# Reading an antibody interface with Ribonuclease 3

The target is the RNase III domain of Ribonuclease 3 from Carboxydothermus hydrogenoformans: LISLEKILGFNFNNPSILLSAITHPSYAFEHPEEGIEHNERLEFLGDAVLELFISDYLFRTFPQKSEGDLTKLRSRLVCAESLYELAFKINLDKFLRLGKGEFKAGGNQRMSNLANAVEAVIGAVYFDCG

The starting antibody Fv, numbered sequentially along its heavy (H:) and light (L:) chains, is: VH: QVQLQESGPGLVKPSETLSLTCTVSGFSVDTYYLHWVRQAPGKGLEWLGVILGGIILSYNTPFTSRLTISVDTSKNQFSLKLSSVTAADTAVYYCARSEFMVFDHWGQGTLVTVSS VL: EIVLTQSPDFQSVTPKEKVTITCRASQSVGGRLHWYQQKPDQSPKLLIKHADELLSGIPSRFSGSGSGTDFTLTINSLEAEDAATYYCQQYNGFSSTFGQGTKLEIK

Predicted starting complex, target first:
């Protein structure tokens, strides 16, 4: 967990929220005794944070583009493939906590799992900041 | 309904600039990743670069000093210019579209021969 | 640059046989490995994205597998129309490379 904080360049005030961000539902289902919430609510928050950040960037950068064009550009920039690439850059495939069946099926390399986890980490950083 | 079509001169002299245009229909040049890919006769595919929304995201490293990709939104076209060409630049040139970096639609390709 | 090496370079195959083509990456690409089919004098056609996701309209005899550095394209019961050159492609950020190609010919 400390290693992931170093890769992100961010020290969490509450490290358990980072742990939740990297916890896939399959892991939480298999380990109810740990009491760590899986990452889906953080993914929900992170999706909004990321869209806001990218929307702000596009609005400032392209004052001549229509709303329709900006919306399509945003979708290309924050697509699952883009987040999947970012996941590998921060080594999230190595930190993602998966249930045994999900891991054996290759879940640590699956685009949806990694893209969702990137959004959950973004949500975690945002929430921890305050 | 989605179509891409390359056009431009089929013959370019050494040391000159190769210039091609891709005309697209069924989508806007401003809203997809757009690529140029080439294929020398009898050889494999070589990716050249990508642009999104008028912003060049990357050129393939060997081409960074010679390659320019640009967009003309009013004509729904994007273009390739490759300067200082040699015989090694003889190839079929394809334009392609992607939602990210996986090429889901390709033009027919156009052969450009570099010869004196 | 990530180098993709395909094997074999060429294979002569009999219809209805199983054909396997491999692609090896010089470093891990995760699941970012894609397969294209190119028939003579035609543009490439996307068959499989992200290692194992078969595109709509592609026959179910095609399948893909692998992750990291080692990937496989399989044609379970080869048909005559499958004679083509097959390319793997990866992306890393906004950069991409192709394998050198595998040409399949019918016996």
């Amino acid at each position: 967990l400390i290693s992931l904080e170093k890769i992100l360049g961010f020290n969490f005030n509450n490290p358990s929220i980072l742990l939740s961000a990297i916890t896939h539902p399959s892991y939480a289902f298999e380990h109810p005794e740990e009491g760590i919430e899986h990452n889906e609510r953080l993914e929900f928050l992170g999706d909004a944070v990321l869209e806001l950040f990218i929307s702000d960037y596009l609005f400032r950068t392209f004052p001549q583009k229509s709303e329709g064009d900006l919306t399509k550009l945003r979708s290309r920039l924050v697509c699952a493939e883009s987040l999947y690439e970012l996941a590998f850059k921060i080594n999230l495939d190595k930190f993602l906590r998966l249930g045994k069946g999900e891991f054996k099926a290759g879940g640590n390399q699956r685009m949806s799992n990694l893209a969702n986890a990137v959004e959950a980490v973004i949500g975690a950083v945002y929430f921890d900041c305050g | 309904q989605v179509q891409l079509q390359e056009s431009g001169p089929g013959l370019v002299k050494p040391s000159e600039t190769l210039s091609l245009t891709c005309t697209v229909s069924g989508f806007s040049v401003d809203t997809y990743y757009l690529h140029w890919v080439r294929q020398a006769p009898g050889k494999g595919l070589e990716w050249l670069g990508v642009i999104l929304g008028g912003i060049i995201l990357s050129y393939n490293t060997p081409f960074t000093s010679r390659l320019t990709i640009s967009v003309d939104t009013s004509k729904n076209q994007f273009s390739l210019k490759l300067s200082s060409v040699t015989a090694a630049d003889t190839a079929v040139y394809y334009c392609a579209r992607s939602e990210f970096m996986v090429f889901d639609h390709w033009g027919q390709g156009t052969l450009v021969t570099v010869s004196s | 640059e990530i180098v993709l090496t395909q094997s074999p370079d060429f294979q002569s195959v009999t219809p209805k046989e199983k054909v396997t083509i491999t692609c090896r990456a010089s470093q891990s690409v995760g699941g970012r490995l894609h397969w294209y089919q190119q028939k003579p004098d035609q543009s490439p056609k996307l068959l499989i994205k992200h290692a194992d996701e078969l595109l709509s309209g592609i026959p179910s005899r095609f399948s893909g597998s692998g992750s990291g550095t080692d990937f496989t394209l399989t044609i379970n019961s080869l048909e005559a129309e499958d004679a083509a050159t097959y390319y793997c492609q990866q992306y890393n950020g906004f950069s991409s490379t192709f394998g050198q190609g595998t040409k399949l010919e019918i016996k």

Every structure and effect described here comes from a computed prediction of the interface, not from measurement.

## The light chain's second loop and the contact loops

L:L55 has no steady contact with the target. Gain, loss or no change from L:L55→E?

A large predicted gain, and this variant becomes the incumbent, the best design so far. The glutamate makes no steady contact either, but the pose shifts. H:Y33 trades its hydrogen bond to the backbone of target R76 for one to target S82, and H:I55 settles against target Y57 and L77. The benefit seems indirect, and the contacts do not explain the shift.

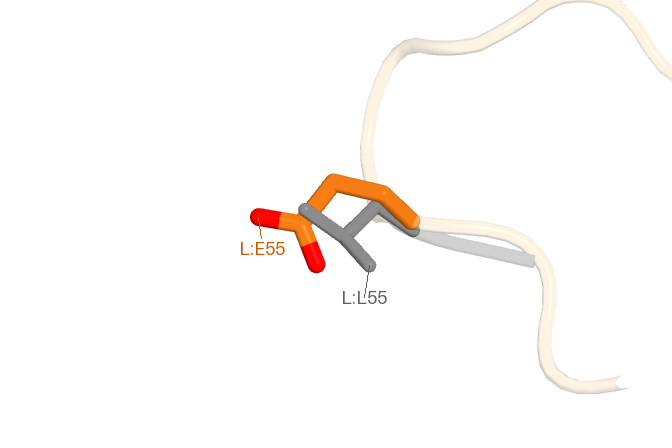
L:L55→E is shown with the old binder laid onto the new pose, the old side chain gray and the new one orange, with no target residue (blue in other close-ups) near enough to draw. The close-ups each come from a single predicted structure, whose polar contacts are dashed; the text counts only contacts that most of the models share.

H:Y32 grazes target R76, H:L52 lies against target L73, R76 and L77, and L:F94 rests on target S82, E85 and L86. Would you expect H:Y32→P, H:L52→Y and L:F94→S together to strengthen, weaken or preserve binding?

They weaken it greatly, by this prediction, and no reliable pose emerges. Proline may distort its loop, tyrosine may crowd the leucine's site, and serine gives up a packing ring, but the trial cannot separate these effects.

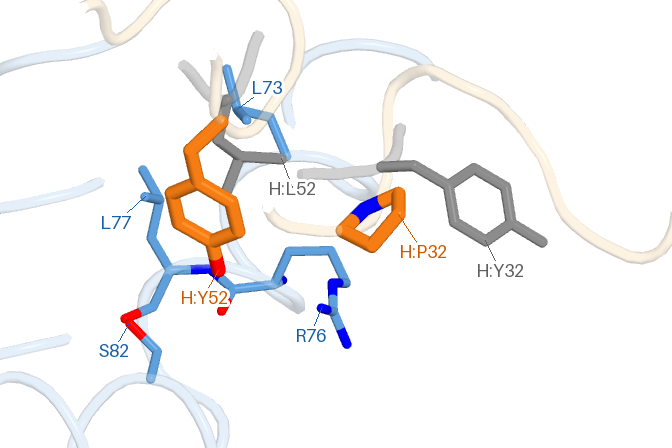
H:L52→Y and H:Y32→P are shown with target L73, R76, L77 and S82.

Near H:L52 and its patch of target L73, R76 and L77, H:G54 brushes target F62. Elsewhere, H:F100 makes a backbone hydrogen bond to target E81. How does a variant with H:L52→N, H:G54→E and H:F100→M fare against the incumbent?

It is predicted to fare far worse, with no dependable placement on the target. Putting polar groups beside a largely hydrophobic patch is a plausible cost, though no single replacement is isolated here.

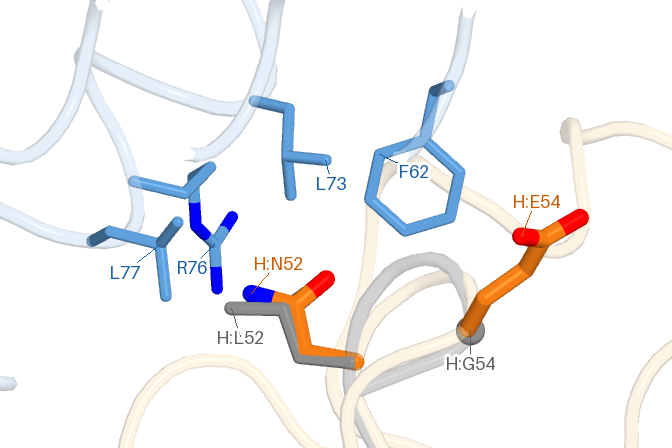
H:L52→N and H:G54→E are laid onto the earlier design's pose, beside target F62, L73, R76 and L77.

L:F94 covers target S82, E85 and L86, and its backbone hydrogen-bonds to E85. Is L:F94→Y, which adds only a hydroxyl, a gain, a loss or no change?

A predicted loss. The tyrosine hydrogen-bonds to target S82, but the earlier packing and backbone bond disappear. Accommodating the hydroxyl probably moves the ring out of a snug fit, so a new hydrogen bond need not be a net benefit.

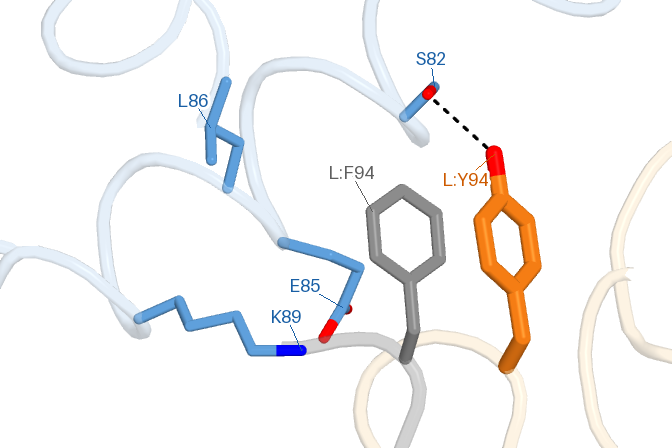
L:F94→Y is shown with target S82, E85, L86 and K89.

## The first two heavy-chain loops

H:T31 makes a backbone hydrogen bond to target R76, H:I55 nestles among target Y57, F62 and L77, and L:Q27 just reaches target K94. Do H:T31→V, H:I55→P and L:Q27→G strengthen, weaken or preserve binding?

They weaken it, by this estimate. In a shifted pose, the valine keeps the backbone bond and adds packing against target D69 and K72, while the proline retains only F62 and the glycine has no steady partner. Thinner coverage of the hydrophobic patch may outweigh what the valine adds.

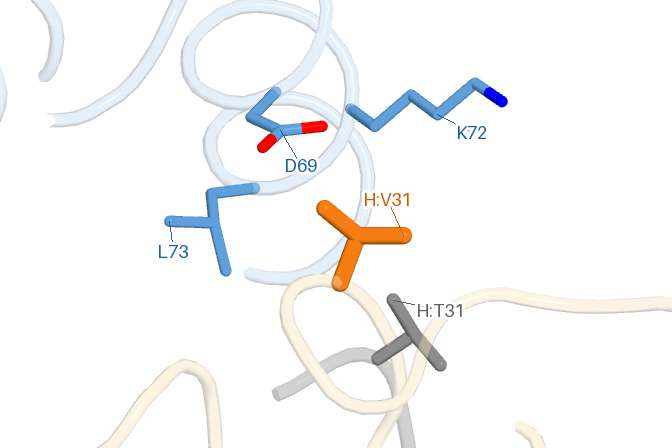
H:T31→V is shown with target D69, K72 and L73.

H:Y33 hydrogen-bonds to target S82. How does H:Y33→F, which removes its hydroxyl, compare with the incumbent?

It fares far worse in the prediction, and its pose is too uncertain to read. The likely inference is that this particular incumbent relies on the hydroxyl's bond to hold its position.

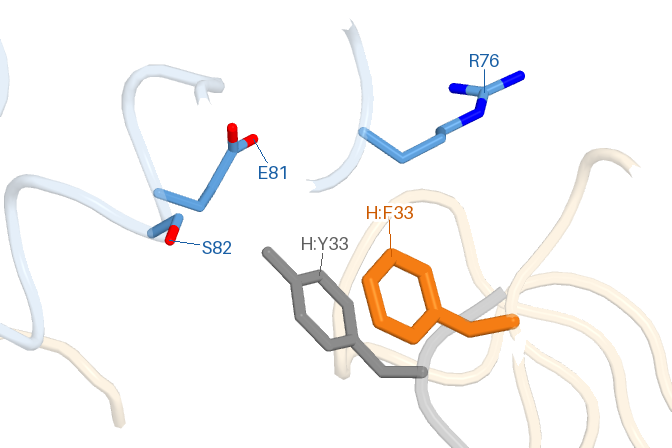
H:Y33→F is shown with target R76, E81 and S82.

H:G54 makes only glancing contact with target F62. Gain, loss or no change from H:G54→E alone?

A large predicted loss, again without a trustworthy pose. This replacement could by itself account for the result of the earlier combination that included it. Glycine may permit a tight turn here, or a charged side chain may sit poorly beside the target's aromatic ring.

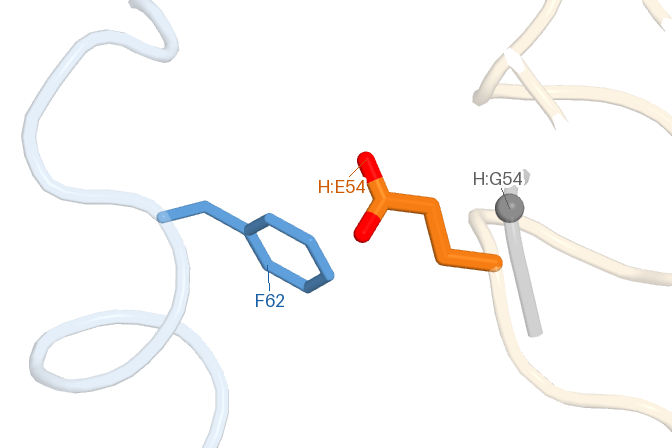
H:G54→E is shown with target F62.

## The target helix bearing E85, F88 and K89

L:N92 leans on target F88. What is your estimate for L:N92→R: stronger, weaker or unchanged binding?

Stronger, as modelled, and the replacement joins the incumbent. Arginine also lies against F88, while L:R32 gives up its contact with that ring. Farther away, H:D30 meets target F62, and the backbones of H:G53 and H:L57 bond to target Y57 and K89, respectively. Arginine's long chain and flat tip may suit the aromatic surface better than a short amide does.

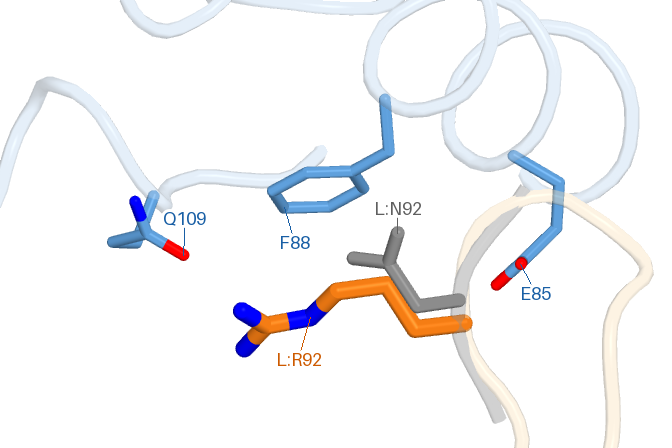
L:N92→R is shown with target E85, F88 and Q109.

H:Y32 now rests against target R76, H:E99 forms a salt bridge with that same arginine, and the backbone of L:G93 bonds to target E85. How does the combination of H:Y32→T, H:E99→R and L:G93→A fare?

It is predicted to fare worse. The pose shifts, the threonine has no steady contact, and the new arginine only skims target E81. The alanine keeps the backbone bond and adds packing against target F88 and K89, which perhaps cannot make up for removing the ring and negative charge beside R76.

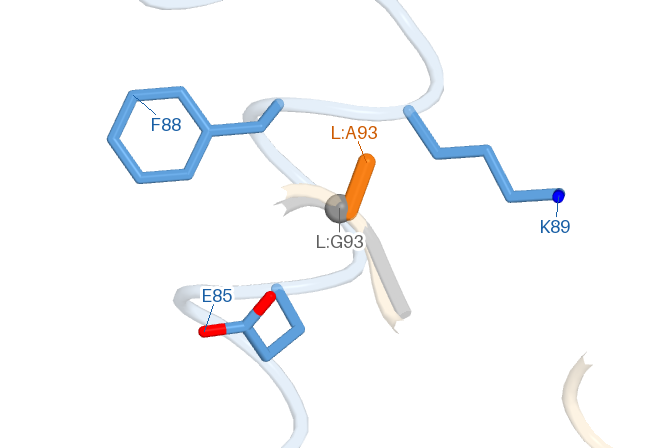
L:G93→A is shown with target E85, F88 and K89.

H:S58 and the backbone of H:L57 both hydrogen-bond to target K89, while L:R92 covers target F88. Gain, loss or no change from H:L57→I, H:S58→G and L:R92→N?

A computed loss. The isoleucine keeps the backbone bond and the asparagine still meets F88, but the serine's bond is gone and L:F94 slips off target L86. Undoing the arginine replacement and losing the serine may both contribute.

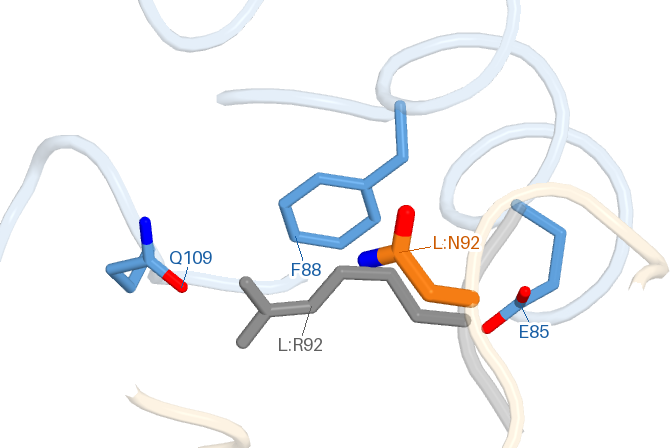
L:R92→N is shown with target E85, F88 and Q109.

Neither H:V29 nor H:M101 touches the target consistently, and H:T31 bonds through its backbone to target R76. Do H:V29→L, H:T31→D and H:M101→L strengthen, weaken or preserve binding?

They strengthen it, by this prediction, and all three pass into the incumbent. H:L101 now packs against target E85, H:D31 keeps the backbone bond, and H:L29 still has no steady contact. The salt bridge from H:E99 to target R76 is lost. The added packing may help, as may a negative charge near target K65 and K72, but no one replacement can take the credit.

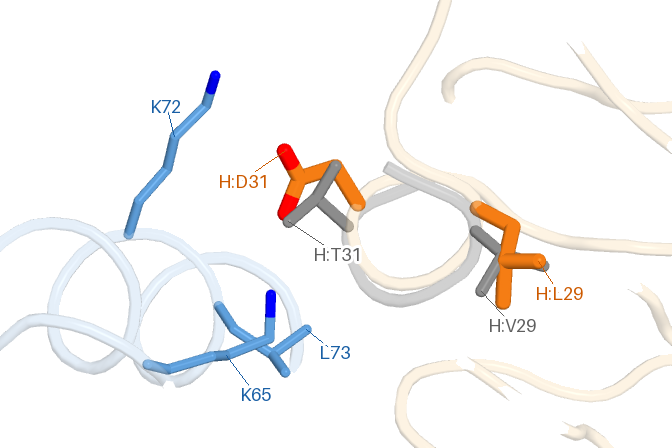
H:T31→D and H:V29→L are shown with target K65, K72 and L73.

## The heavy-chain glycines and the third loops

H:Y32 lightly touches target R76, H:G53 skims target F62 and L73, and H:G54 brushes F62. How does a variant with H:Y32→A, H:G53→M and H:G54→K fare?

Far worse, according to the prediction. The methionine packs against target F62, L73 and L77, the alanine still grazes R76, and the lysine finds no steady partner. Meanwhile H:L52 loses target L73 and H:F100 loses target E85. Side chains on the glycine pair may disturb how the loop sits.

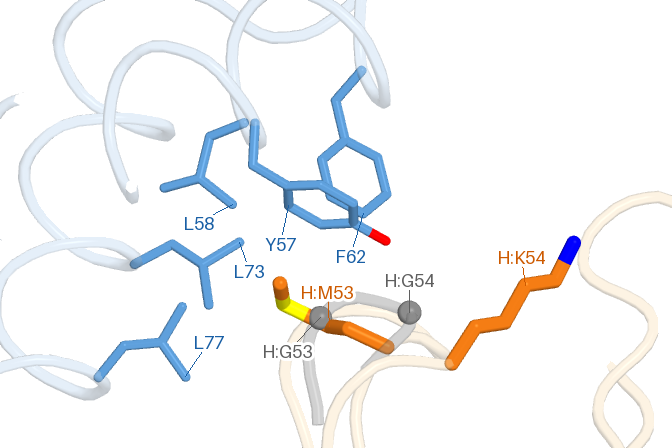
H:G53→M and H:G54→K are shown with target Y57, L58, F62, L73 and L77.

L:F94 sits against target S82 and E85, with a backbone bond to the latter. Does L:F94→L bring a gain, a loss or no change?

A large predicted loss. Leucine keeps the bond and the packing at E85 but loses S82, and both H:F100 and L:Y91 come away from E85. A new salt bridge from L:R92 to target D93 does not compensate. Taken with the tyrosine trial, this suggests that the site favors the shape of a plain aromatic ring.

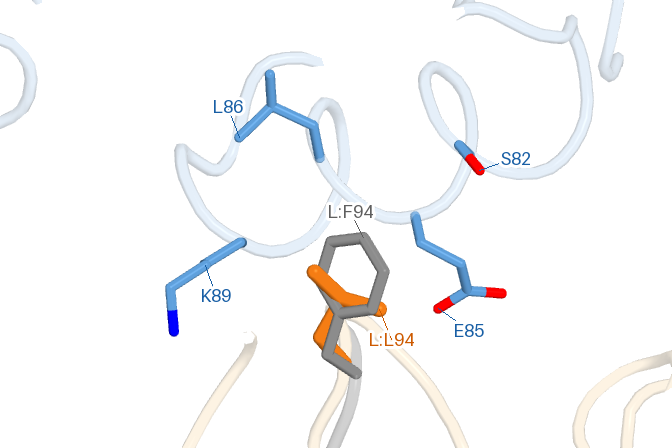
L:F94→L is shown with target S82, E85, L86 and K89.

H:G53 just reaches target F62 and L73, H:F100 lies across target E81 and E85, and L:R92 rests on target F88. Will H:G53→A, H:F100→P and L:R92→G strengthen, weaken or preserve binding?

They weaken it sharply, by this estimate. The alanine meets target L73, which H:L52 loses, while the proline and the new glycine make only faint contacts. Stripping two large side chains from the target helix is a likely cost, though the alanine may share the blame.

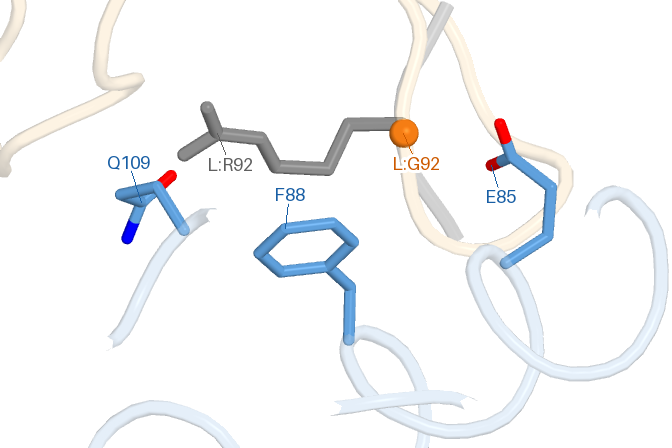
L:R92→G is shown with target E85, F88 and Q109.

Now take H:G53 by itself, with its light touch on target F62 and L73. How does H:G53→H fare against the incumbent?

It is predicted to fare worse. Histidine packs against target F62, L73 and L77 and makes a backbone bond to Y57, yet H:L52 loses L73, as it did in the methionine and alanine variants. A side chain here may compete with that leucine or strain the loop.

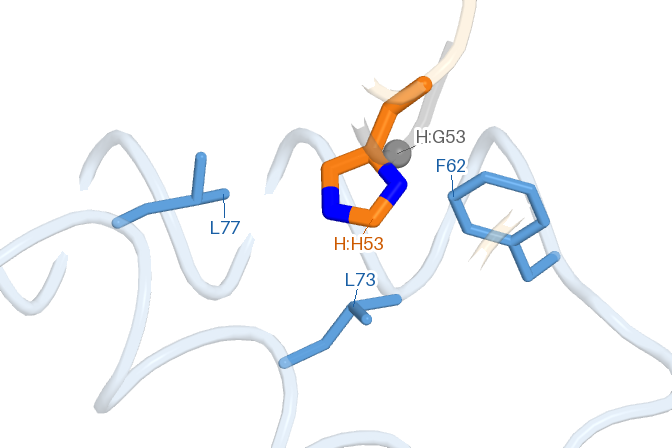
H:G53→H is shown with target F62, L73 and L77.

## The salt bridges of the first loops

H:D30 forms a salt bridge with target K65, H:Y33 by now only grazes target R76 and S82, and H:S98 has no steady contact. Gain, loss or no change from H:D30→N, H:Y33→F and H:S98→A?

Essentially no predicted change, so the incumbent stays. The asparagine hardly reaches K65, the phenylalanine packs against R76, and salt bridges form from H:E99 to target R76 and from L:R32 to target E81. H:Y33→F may be tolerated this time because the hydroxyl no longer bonds to S82, or the accompanying replacements may offset its cost.

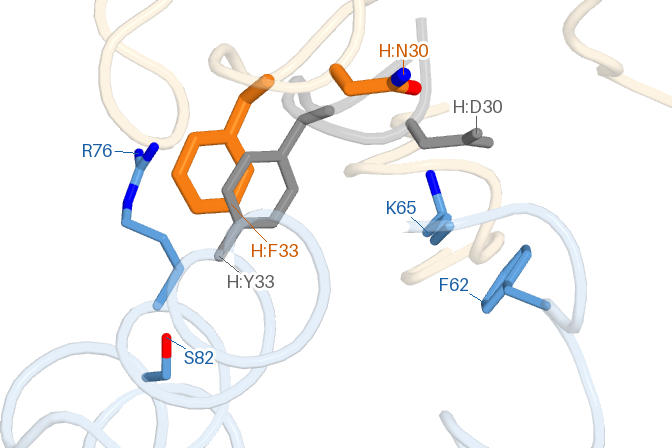
H:D30→N and H:Y33→F are shown with target F62, K65, R76 and S82.

L:R32 lies against target Y84 and forms a salt bridge with target E85. Would L:R32→G strengthen, weaken or preserve binding?

It weakens it greatly, as modelled. Glycine holds neither partner, and heavy-chain contacts with target L73, R76 and K89 are lost too. By supplying both charge and packing, the arginine probably steadies the whole Fv on the target.

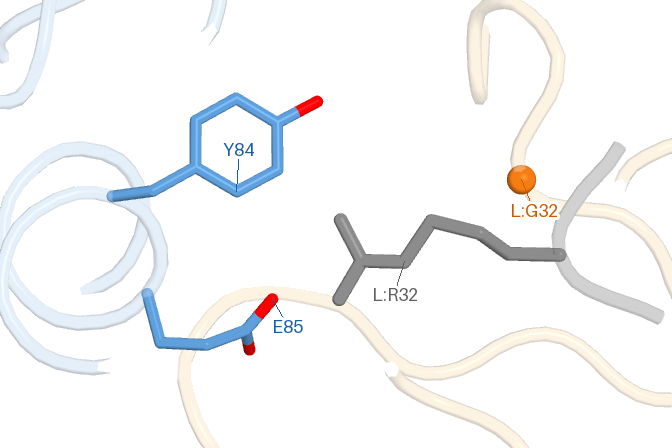
L:R32→G is shown with target Y84 and E85.

## The interface as a whole

The best design carries L:L55→E, L:N92→R, H:V29→L, H:T31→D and H:M101→L. It is predicted to bind far better than the start, and its interface is modelled with confidence.

Its sequence is: VH: QVQLQESGPGLVKPSETLSLTCTVSGFSLDDYYLHWVRQAPGKGLEWLGVILGGIILSYNTPFTSRLTISVDTSKNQFSLKLSSVTAADTAVYYCARSEFLVFDHWGQGTLVTVSS VL: EIVLTQSPDFQSVTPKEKVTITCRASQSVGGRLHWYQQKPDQSPKLLIKHADELESGIPSRFSGSGSGTDFTLTINSLEAEDAATYYCQQYRGFSSTFGQGTKLEIK

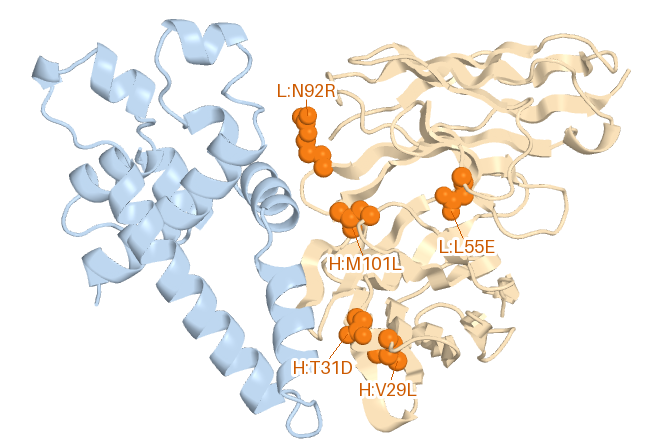
The whole final complex is shown with the target pale blue, the binder pale orange and the side chains that differ from the start as orange spheres.

What does this target want from a binder? The predictions favor close coverage of its helix from E81 to K89, especially E85. That glutamate pairs with L:R32, takes backbone hydrogen bonds from L:G93 and L:F94, and is flanked by H:F100, H:L101 and L:Y91. Single replacements support arginine at L:32, phenylalanine at L:94 and arginine at L:92, beside target F88. They also favor glutamate over leucine at L:55, although it makes no steady contact.

On the heavy chain, the favored design sets the hydrophobic H:L52 against target L73 and R76, followed by glycines at H:53 and H:54. The backbones of H:D31 and H:E99 bond to target R76, while the acidic H:D30 and polar H:S58 meet target K65 and K89. Apart from the glycines, these positions are varied only in combination, so their individual needs are less certain.

The predictions argue against adding bulk or charge to the glycine pair, exchanging L:F94 even for a close relative, or stripping the large side chains that cover the helix. They also suggest judging each replacement in its current setting, since a new contact can cost an existing one, and a hydroxyl that matters in one design may be dispensable in another.